Designing a helical minibinder against thioredoxin

The site around thioredoxin's redox-active cysteine pair posed an awkward chemical problem. It was made largely of loops, with prolines, glycines, a tryptophan and a methionine lying among backbone amides and a couple of arginines. A binder had to cover the nonpolar parts without stranding the polar groups between them.

Target sequence: MAGYIELTEQNFEETIKSGVVMVDFWAPWCGPCRMIAPVIDKLAEDYAGKAKICKVNTDEQQDLASKFGIRSIPTIYFYKNGEKVDEMIGAANEQAFKEKIDGLL

Starting binder sequence: EKDEEEYLRVLRLFEEFLRDFKEFLKEFRRNPEDERLRRKYEQFRSSYDIFKKYFREKGYPIPFLN

The predicted pose of the binder on its target:
Amino acid sequence: MAGYIELTEQNFEETIKSGVVMVDFWAPWCGPCRMIAPVIDKLAEDYAGKAKICKVNTDEQQDLASKFGIRSIPTIYFYKNGEKVDEMIGAANEQAFKEKIDGLL
Amino acid sequence: EKDEEEYLRVLRLFEEFLRDFKEFLKEFRRNPEDERLRRKYEQFRSSYDIFKKYFREKGYPIPFLN
């Protein structure tokens, strides 16, 4: 079962303000987003208690997507203690995500 | 085998993607000047290229013939 945190405009700032946070901006119609979904689910399990693995459904959260200028999905943002410190655009394998997260822990 | 299971999963995602793209095109054709729809169209095209790259790199035939 996936343990990721679903982000909305209401909980986004509270969620990212502390710790290491990975945010996956996605949409149901985005094939590559769905290709990496099992990887995101596994990361949520593997990093429980170490990093917050989050998803933003850009169809449901259009104001958030617009606020960050999301032009391509999947787009992955990495936060540390409220500051965006890295990003990845497009599909990637599990190792690439793990390297980013581990470098921030 | 794991490779075959993953291929079938991606193939089903590709078939679903093609259905979604076709349905999206109906909306896009009605409002082709809408900036949000133009961006979504570009994303569908980019996604198609990602699927083609996946099939090519794995050595599988591309299942969409049109």

All structures and binding effects described here were computed, and none was measured. A script chose the edits, and each step was made on the working design, meaning the best design up to that point.

The starting binder met the target with two helices. From the first, Arg9, Val10, Leu13 and Glu16 faced the target's Arg34, Met35 and Pro38. From the second, Lys40, Gln43 and Phe44 lay against the target's Trp29, while Ser47, Ile50, Phe51 and Tyr54 covered Gly31, Pro32 and Met35.

In step 1, scoring Q43F with F44Y suggested essentially unchanged binding. The binder's Gln43 had packed on the target's Trp29 and Ile73 and formed a hydrogen bond to the Ile73 backbone. Phenylalanine could not make that bond, but it kept the packing and extended it to Ile70, Arg71 and Ser72. Tyr44 rested on Trp29 as Phe44 had. Broader packing may have offset the missing bond, although the paired edits could not be separated. Neither was kept.

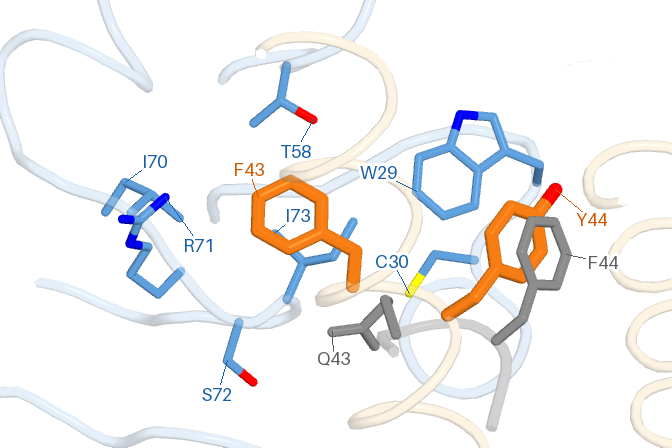
Q43F and F44Y by the target's Trp29 and Ile70 to Ile73, with old side chains gray, new ones orange and target residues blue. The close-ups each come from a single predicted structure, whose polar contacts are dashed; the description keeps to bonds found in a majority of the models.

Step 2 evaluated K40E with F51R, and this binder was predicted to bind more weakly than the working design. Both edits lay in the second helix, where Lys40 had packed on the target's Trp29 and Phe51 on Gly31, Pro32 and Met35. The variant could not be placed with confidence. Putting a charge where an aromatic ring had covered a nonpolar patch was a plausible cost, but the charge reversal beside Trp29 might also have contributed. Both edits were dropped.

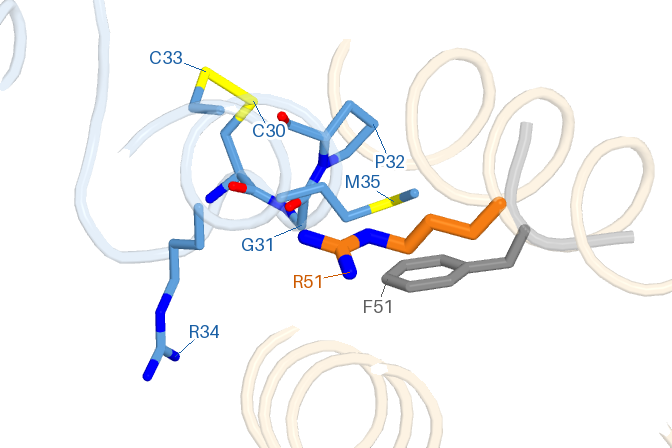
F51R, with the variant laid onto the earlier design's pose, beside target residues Cys30 to Met35.

Introduced into the working design in step 3, E16D produced no net change in predicted binding. Glu16, in the binder's first helix, had formed a salt bridge with the target's Arg34. Aspartate offered the same charge on a shorter arm, but the modelled complex was too uncertain to show whether the bridge survived. Glu16 stayed.

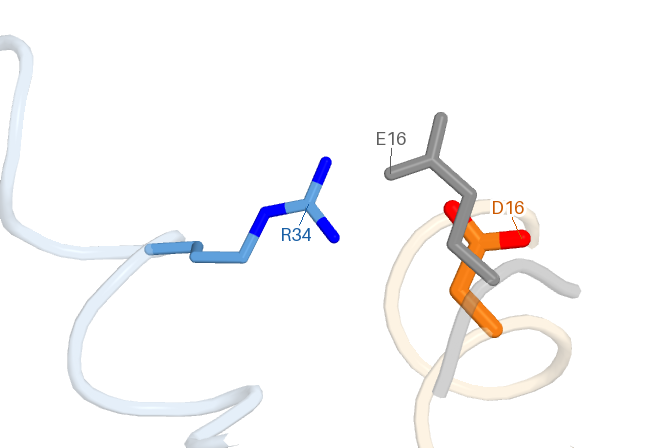
E16D and the target's Arg34.

Scoring L13E in step 4 suggested about the same binding as before. The binder's Leu13 had packed on the target's Arg34 and Met35, and glutamate exchanged that packing for a salt bridge with Arg34. Elsewhere, the binder's Gln43 gained a backbone-to-backbone hydrogen bond with Arg71, while Arg9 lost its bond to the Met35 backbone and Tyr54 came off Met35. The new polar contacts apparently only balanced what was given up around the methionine, and the edit was not adopted.

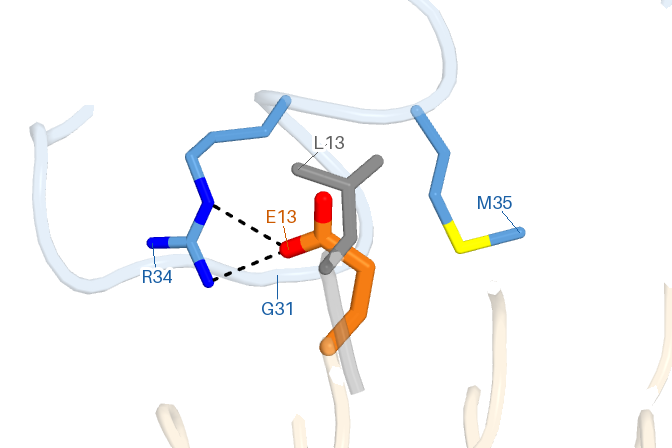
L13E with the target's Gly31, Arg34 and Met35.

Step 5 evaluated V10T, which was expected to bind about as strongly as the working design. Threonine has nearly the shape of valine, with a hydroxyl replacing a methyl, and it packed on the target's Met35 just as the binder's Val10 had. The neighboring Arg9 lost its hydrogen bond to the Met35 backbone without an evident penalty. This first-helix position seemed to tolerate some polarity in a small branched side chain. Val10 was retained.

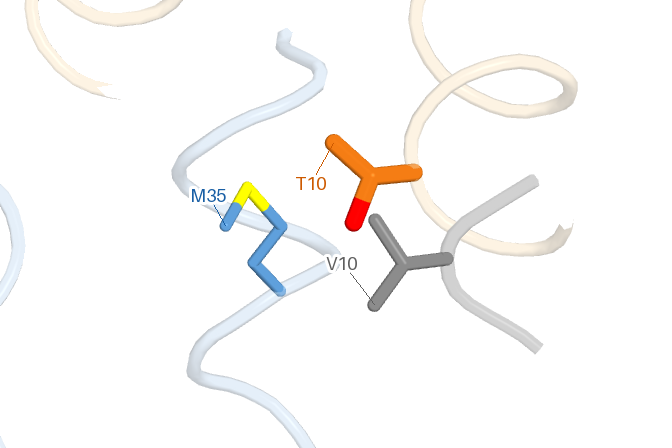
V10T next to the target's Met35.

Introduced together in step 6, R9V and F44V produced a loss in predicted binding. The binder's Arg9 had bonded to the target's Met35 backbone and packed on Pro38, and Phe44 had lain against Trp29. No reliable pose emerged for the variant. Valine has neither the reach and hydrogen-bond donors of arginine nor the broad face of phenylalanine, so either helix, or both, could have lost its hold. The pair was discarded.

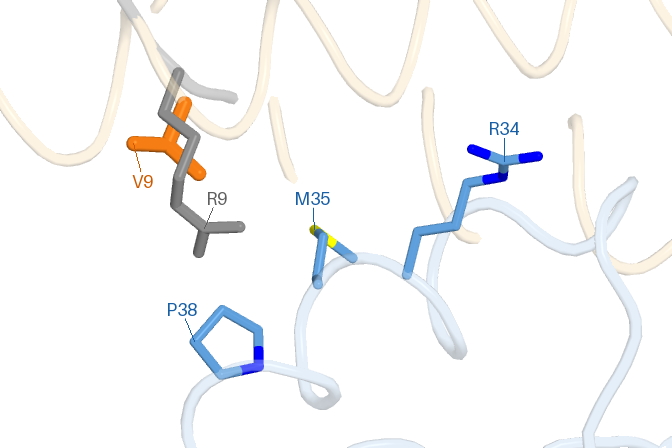
R9V near the target's Arg34, Met35 and Pro38.

For step 7, scoring R36H suggested no real change in binding. Arg36, in the binder's second helix, had packed on the target's Gln62, away from the main patch. Histidine is shorter and mostly uncharged, but its contacts could not be read because the binder's placement was uncertain. The working design stayed as it was.

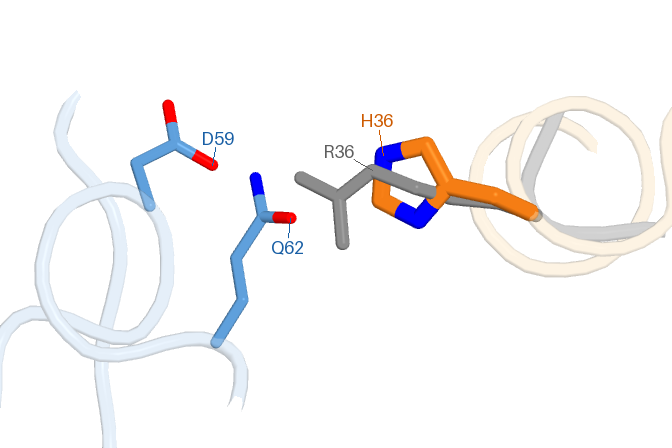
R36H with the target's Asp59 and Gln62.

Step 8 evaluated R36L, and the binder was predicted to bind about as well as the working design. Leucine gave up the arginine's contact with the target's Gln62 and found no lasting partner of its own. Taken with the histidine result, this implied that position 36 contributed little. Arg36 remained.

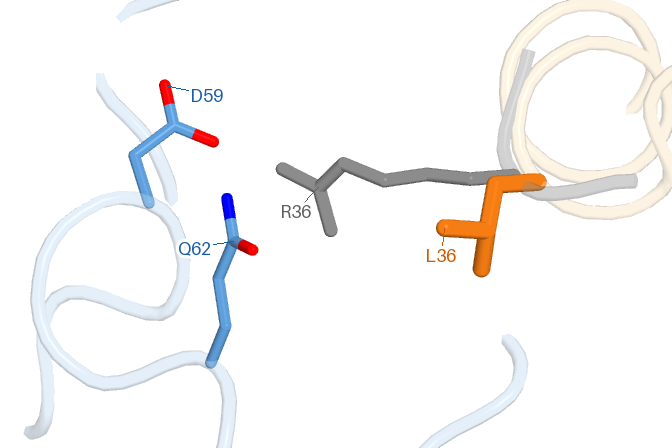
R36L with the target's Asp59 and Gln62.

Introduced in step 9, S47R lowered predicted binding. The binder's Ser47 had sat in the second helix against the target's Pro32, close to the active-site cysteines. The arginine variant had no dependable pose, so any explanation was tentative. A long, positively charged side chain may have been a poor match for the backbone amides there and for the nearby Arg34 of the target. The edit was set aside.

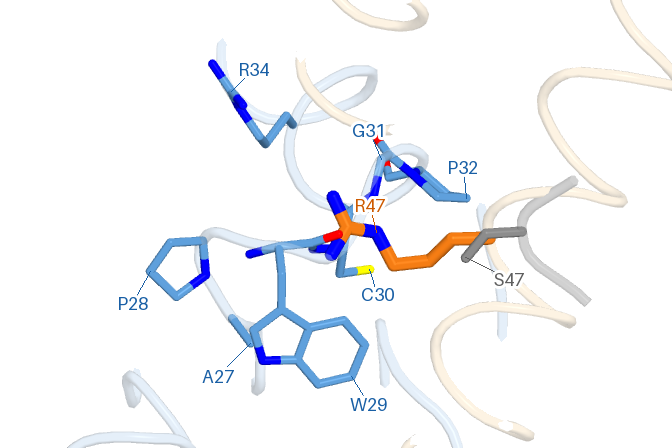
S47R, with the variant laid onto the earlier design's pose, beside the target's Ala27 to Pro32 and Arg34.

Scoring D20G in step 10 suggested better binding. Asp20, in the binder's first helix, had only grazed the target's Trp29 and Arg34, and glycine made no persistent contact at all. Some distance away, the binder's Ile50 began to pack on the target's Gly90. Removing the side chain may have let the binder settle differently, but the local contacts did not explain the gain, and glycine usually makes a helix less stable. D20G entered the working design.

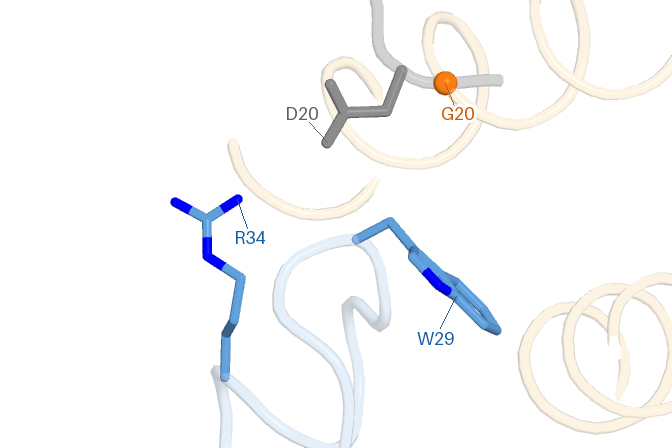
D20G near the target's Trp29 and Arg34.

Step 11 evaluated R39M, with predicted binding about equal to that of the new working design. The binder's Arg39, which had started near the like charge of the target's Arg71, by now formed hydrogen bonds with the side chain and backbone of Gln62 and packed on Ser66. Methionine replaced these with packing on Ala65 and Ser66. Polar and nonpolar contacts seemed interchangeable at this edge of the site, and Arg39 was left in place.

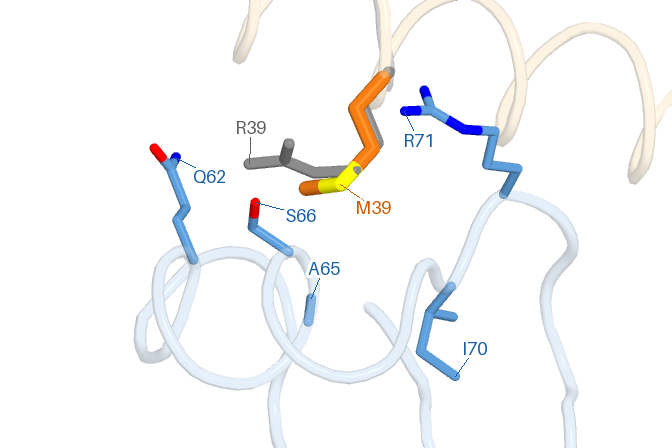
R39M among the target's Gln62, Ala65, Ser66, Ile70 and Arg71.

Introduced into the working design in step 12, S47E produced a gain in predicted binding. The binder's Ser47 had been packing on the target's Pro32 and bonding to the Ile73 backbone. Glutamate kept Pro32, added packing on Cys30 and formed a hydrogen bond to the backbone of Gly31. The binder's Gln43 took up the bond to Ile73 and touched Ser72, and Arg9 packed on Pro38. In exchange, Phe17 and Lys40 left the target's Trp29, and Arg39 left Ser66.

Gly31 lay at the start of a target helix, where free backbone NH groups tend to welcome a carboxylate. That would account for glutamate helping where arginine had hurt, and it argued against size alone as the arginine's problem. S47E was carried forward.

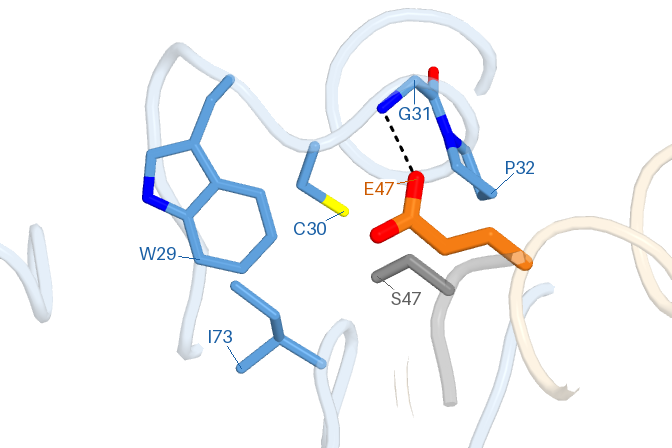
S47E beside the target's Trp29 to Pro32 and Ile73.

In step 13, scoring Q43L suggested much poorer binding. The binder's Gln43 had been packing on the target's Trp29 and Ser72 while bonding to the Ile73 backbone. Leucine is similar in size but has no polar group for that bond, and the variant could not be positioned reliably. Leaving a backbone group covered and unpaired was a likely cost in this design. Gln43 stayed.

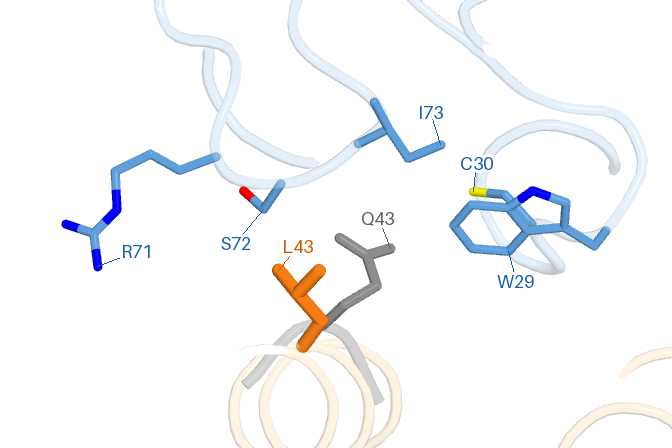
Q43L, with the variant laid onto the earlier design's pose, near the target's Trp29, Cys30 and Arg71 to Ile73.

Step 14 evaluated L18Y with S46Y, and this binder was predicted to bind far more strongly than the working design. Position 18, in the first helix, had no stable contact with the target as either residue. In the second helix, Ser46 had merely brushed the target's Ser72, whereas Tyr46 packed on Ser72, Ile73, Pro74, Ile89 and Gly90 and formed hydrogen bonds to the backbones of Pro74 and Gly90. The binder's Ile50 also gained Pro74, while Gln43 lost Ser72.

Tyrosine suited this space between two loops, offering a ring for the nonpolar surface and a hydroxyl for the backbone. The contacts pointed to S46Y, but neither edit was tried alone, so an indirect contribution from L18Y remained possible. Both were kept.

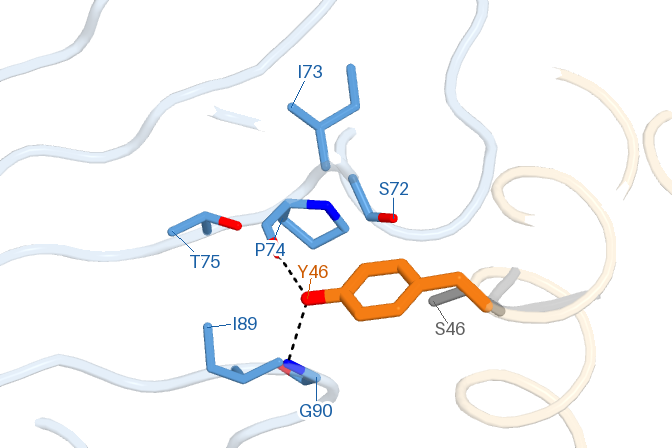
S46Y among the target's Ser72 to Thr75, Ile89 and Gly90.

Introduced into this updated design in step 15, Q43L produced a large loss in predicted binding. The binder's Gln43 had still been packing on the target's Trp29 and bonding to the Ile73 backbone, and the leucine variant again lacked a trustworthy pose. The added tyrosines evidently did not make the glutamine dispensable, and it was retained.

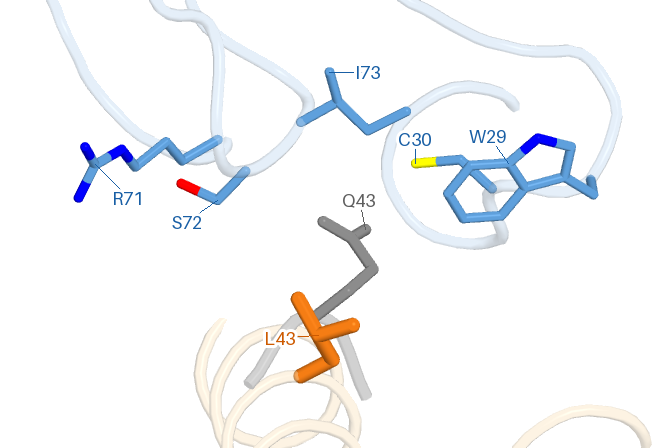
Q43L near the target's Trp29, Cys30 and Arg71 to Ile73.

Scoring Q43F in step 16 suggested far weaker binding. Like leucine, phenylalanine could not supply the bond to the target's Ile73 backbone, and its pose was unresolved. Yet the same edit had been tolerated in step 1, alongside F44Y and with serines at binder positions 46 and 47. Perhaps the larger Tyr46 and Glu47 left the ring no room to compensate by packing, or perhaps F44Y had helped. The need for glutamine appeared to depend on its surroundings, and the edit was not kept.

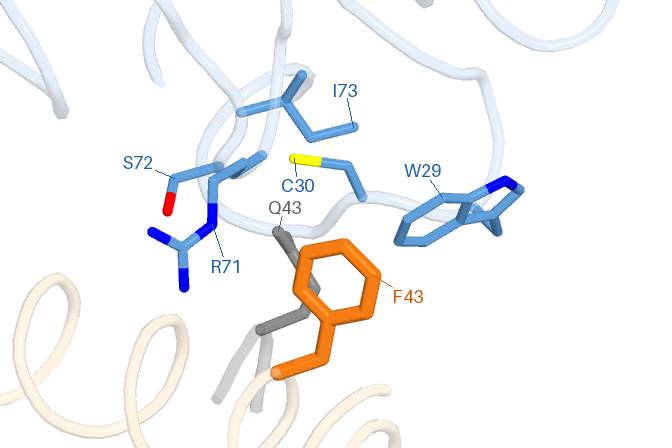
Q43F near the target's Trp29, Cys30 and Arg71 to Ile73.

Step 17 evaluated E42Q, which was expected to bind about as strongly as the working design. Glu42, in the binder's second helix, had formed a salt bridge with the target's Arg71, and the neutral glutamine made only glancing contact with it. The bridge seemed to be worth little, as is common for charge pairs open to water. Glu42 remained.

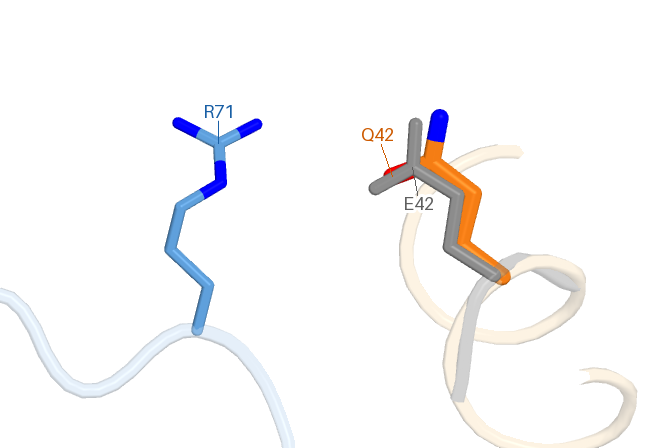
E42Q and the target's Arg71.

The best design overall was the one from step 14, carrying L18Y, D20G, S46Y and S47E. It was predicted to bind far better than the starting binder, and its interface was modelled with confidence.

Final binder sequence: EKDEEEYLRVLRLFEEFYRGFKEFLKEFRRNPEDERLRRKYEQFRYEYDIFKKYFREKGYPIPFLN

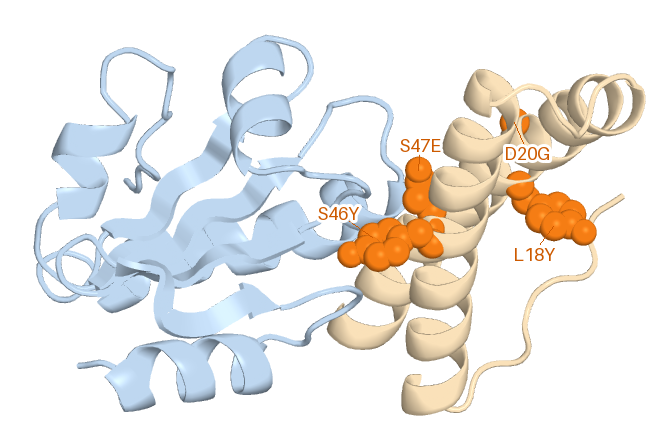
The whole final complex, with the target pale blue, the binder pale orange and the side chains that differ from the start shown as orange spheres.

The predictions favored a binder whose second helix paired with the target's exposed backbone while covering the nonpolar surface around it. That meant glutamine at 43 for Trp29 and the Ile73 backbone, glutamate at 47 for the Gly31 backbone, and tyrosine at 46 between Pro74 and Gly90, the last supported only together with L18Y. Around them, the binder's hydrophobic Ile50 covered Pro32, Pro74, Gly90 and Ala91, Phe51 covered Gly31, Pro32 and Met35, and Tyr54 lay on Met35. In the first helix, Val10 and Leu13 also packed on Met35, and Arg9 reached the Arg34 and Met35 backbone. Glycine was preferred to aspartate at 20, for unclear reasons.

The predictions disfavored arginine at 47, leucine or phenylalanine at 43 once Glu47 was present, and the pairs K40E with F51R and R9V with F44V. They were largely indifferent to the edits tried at 10, 13, 16, 36, 39 and 42, and making or breaking a salt bridge to the target's arginines counted for little.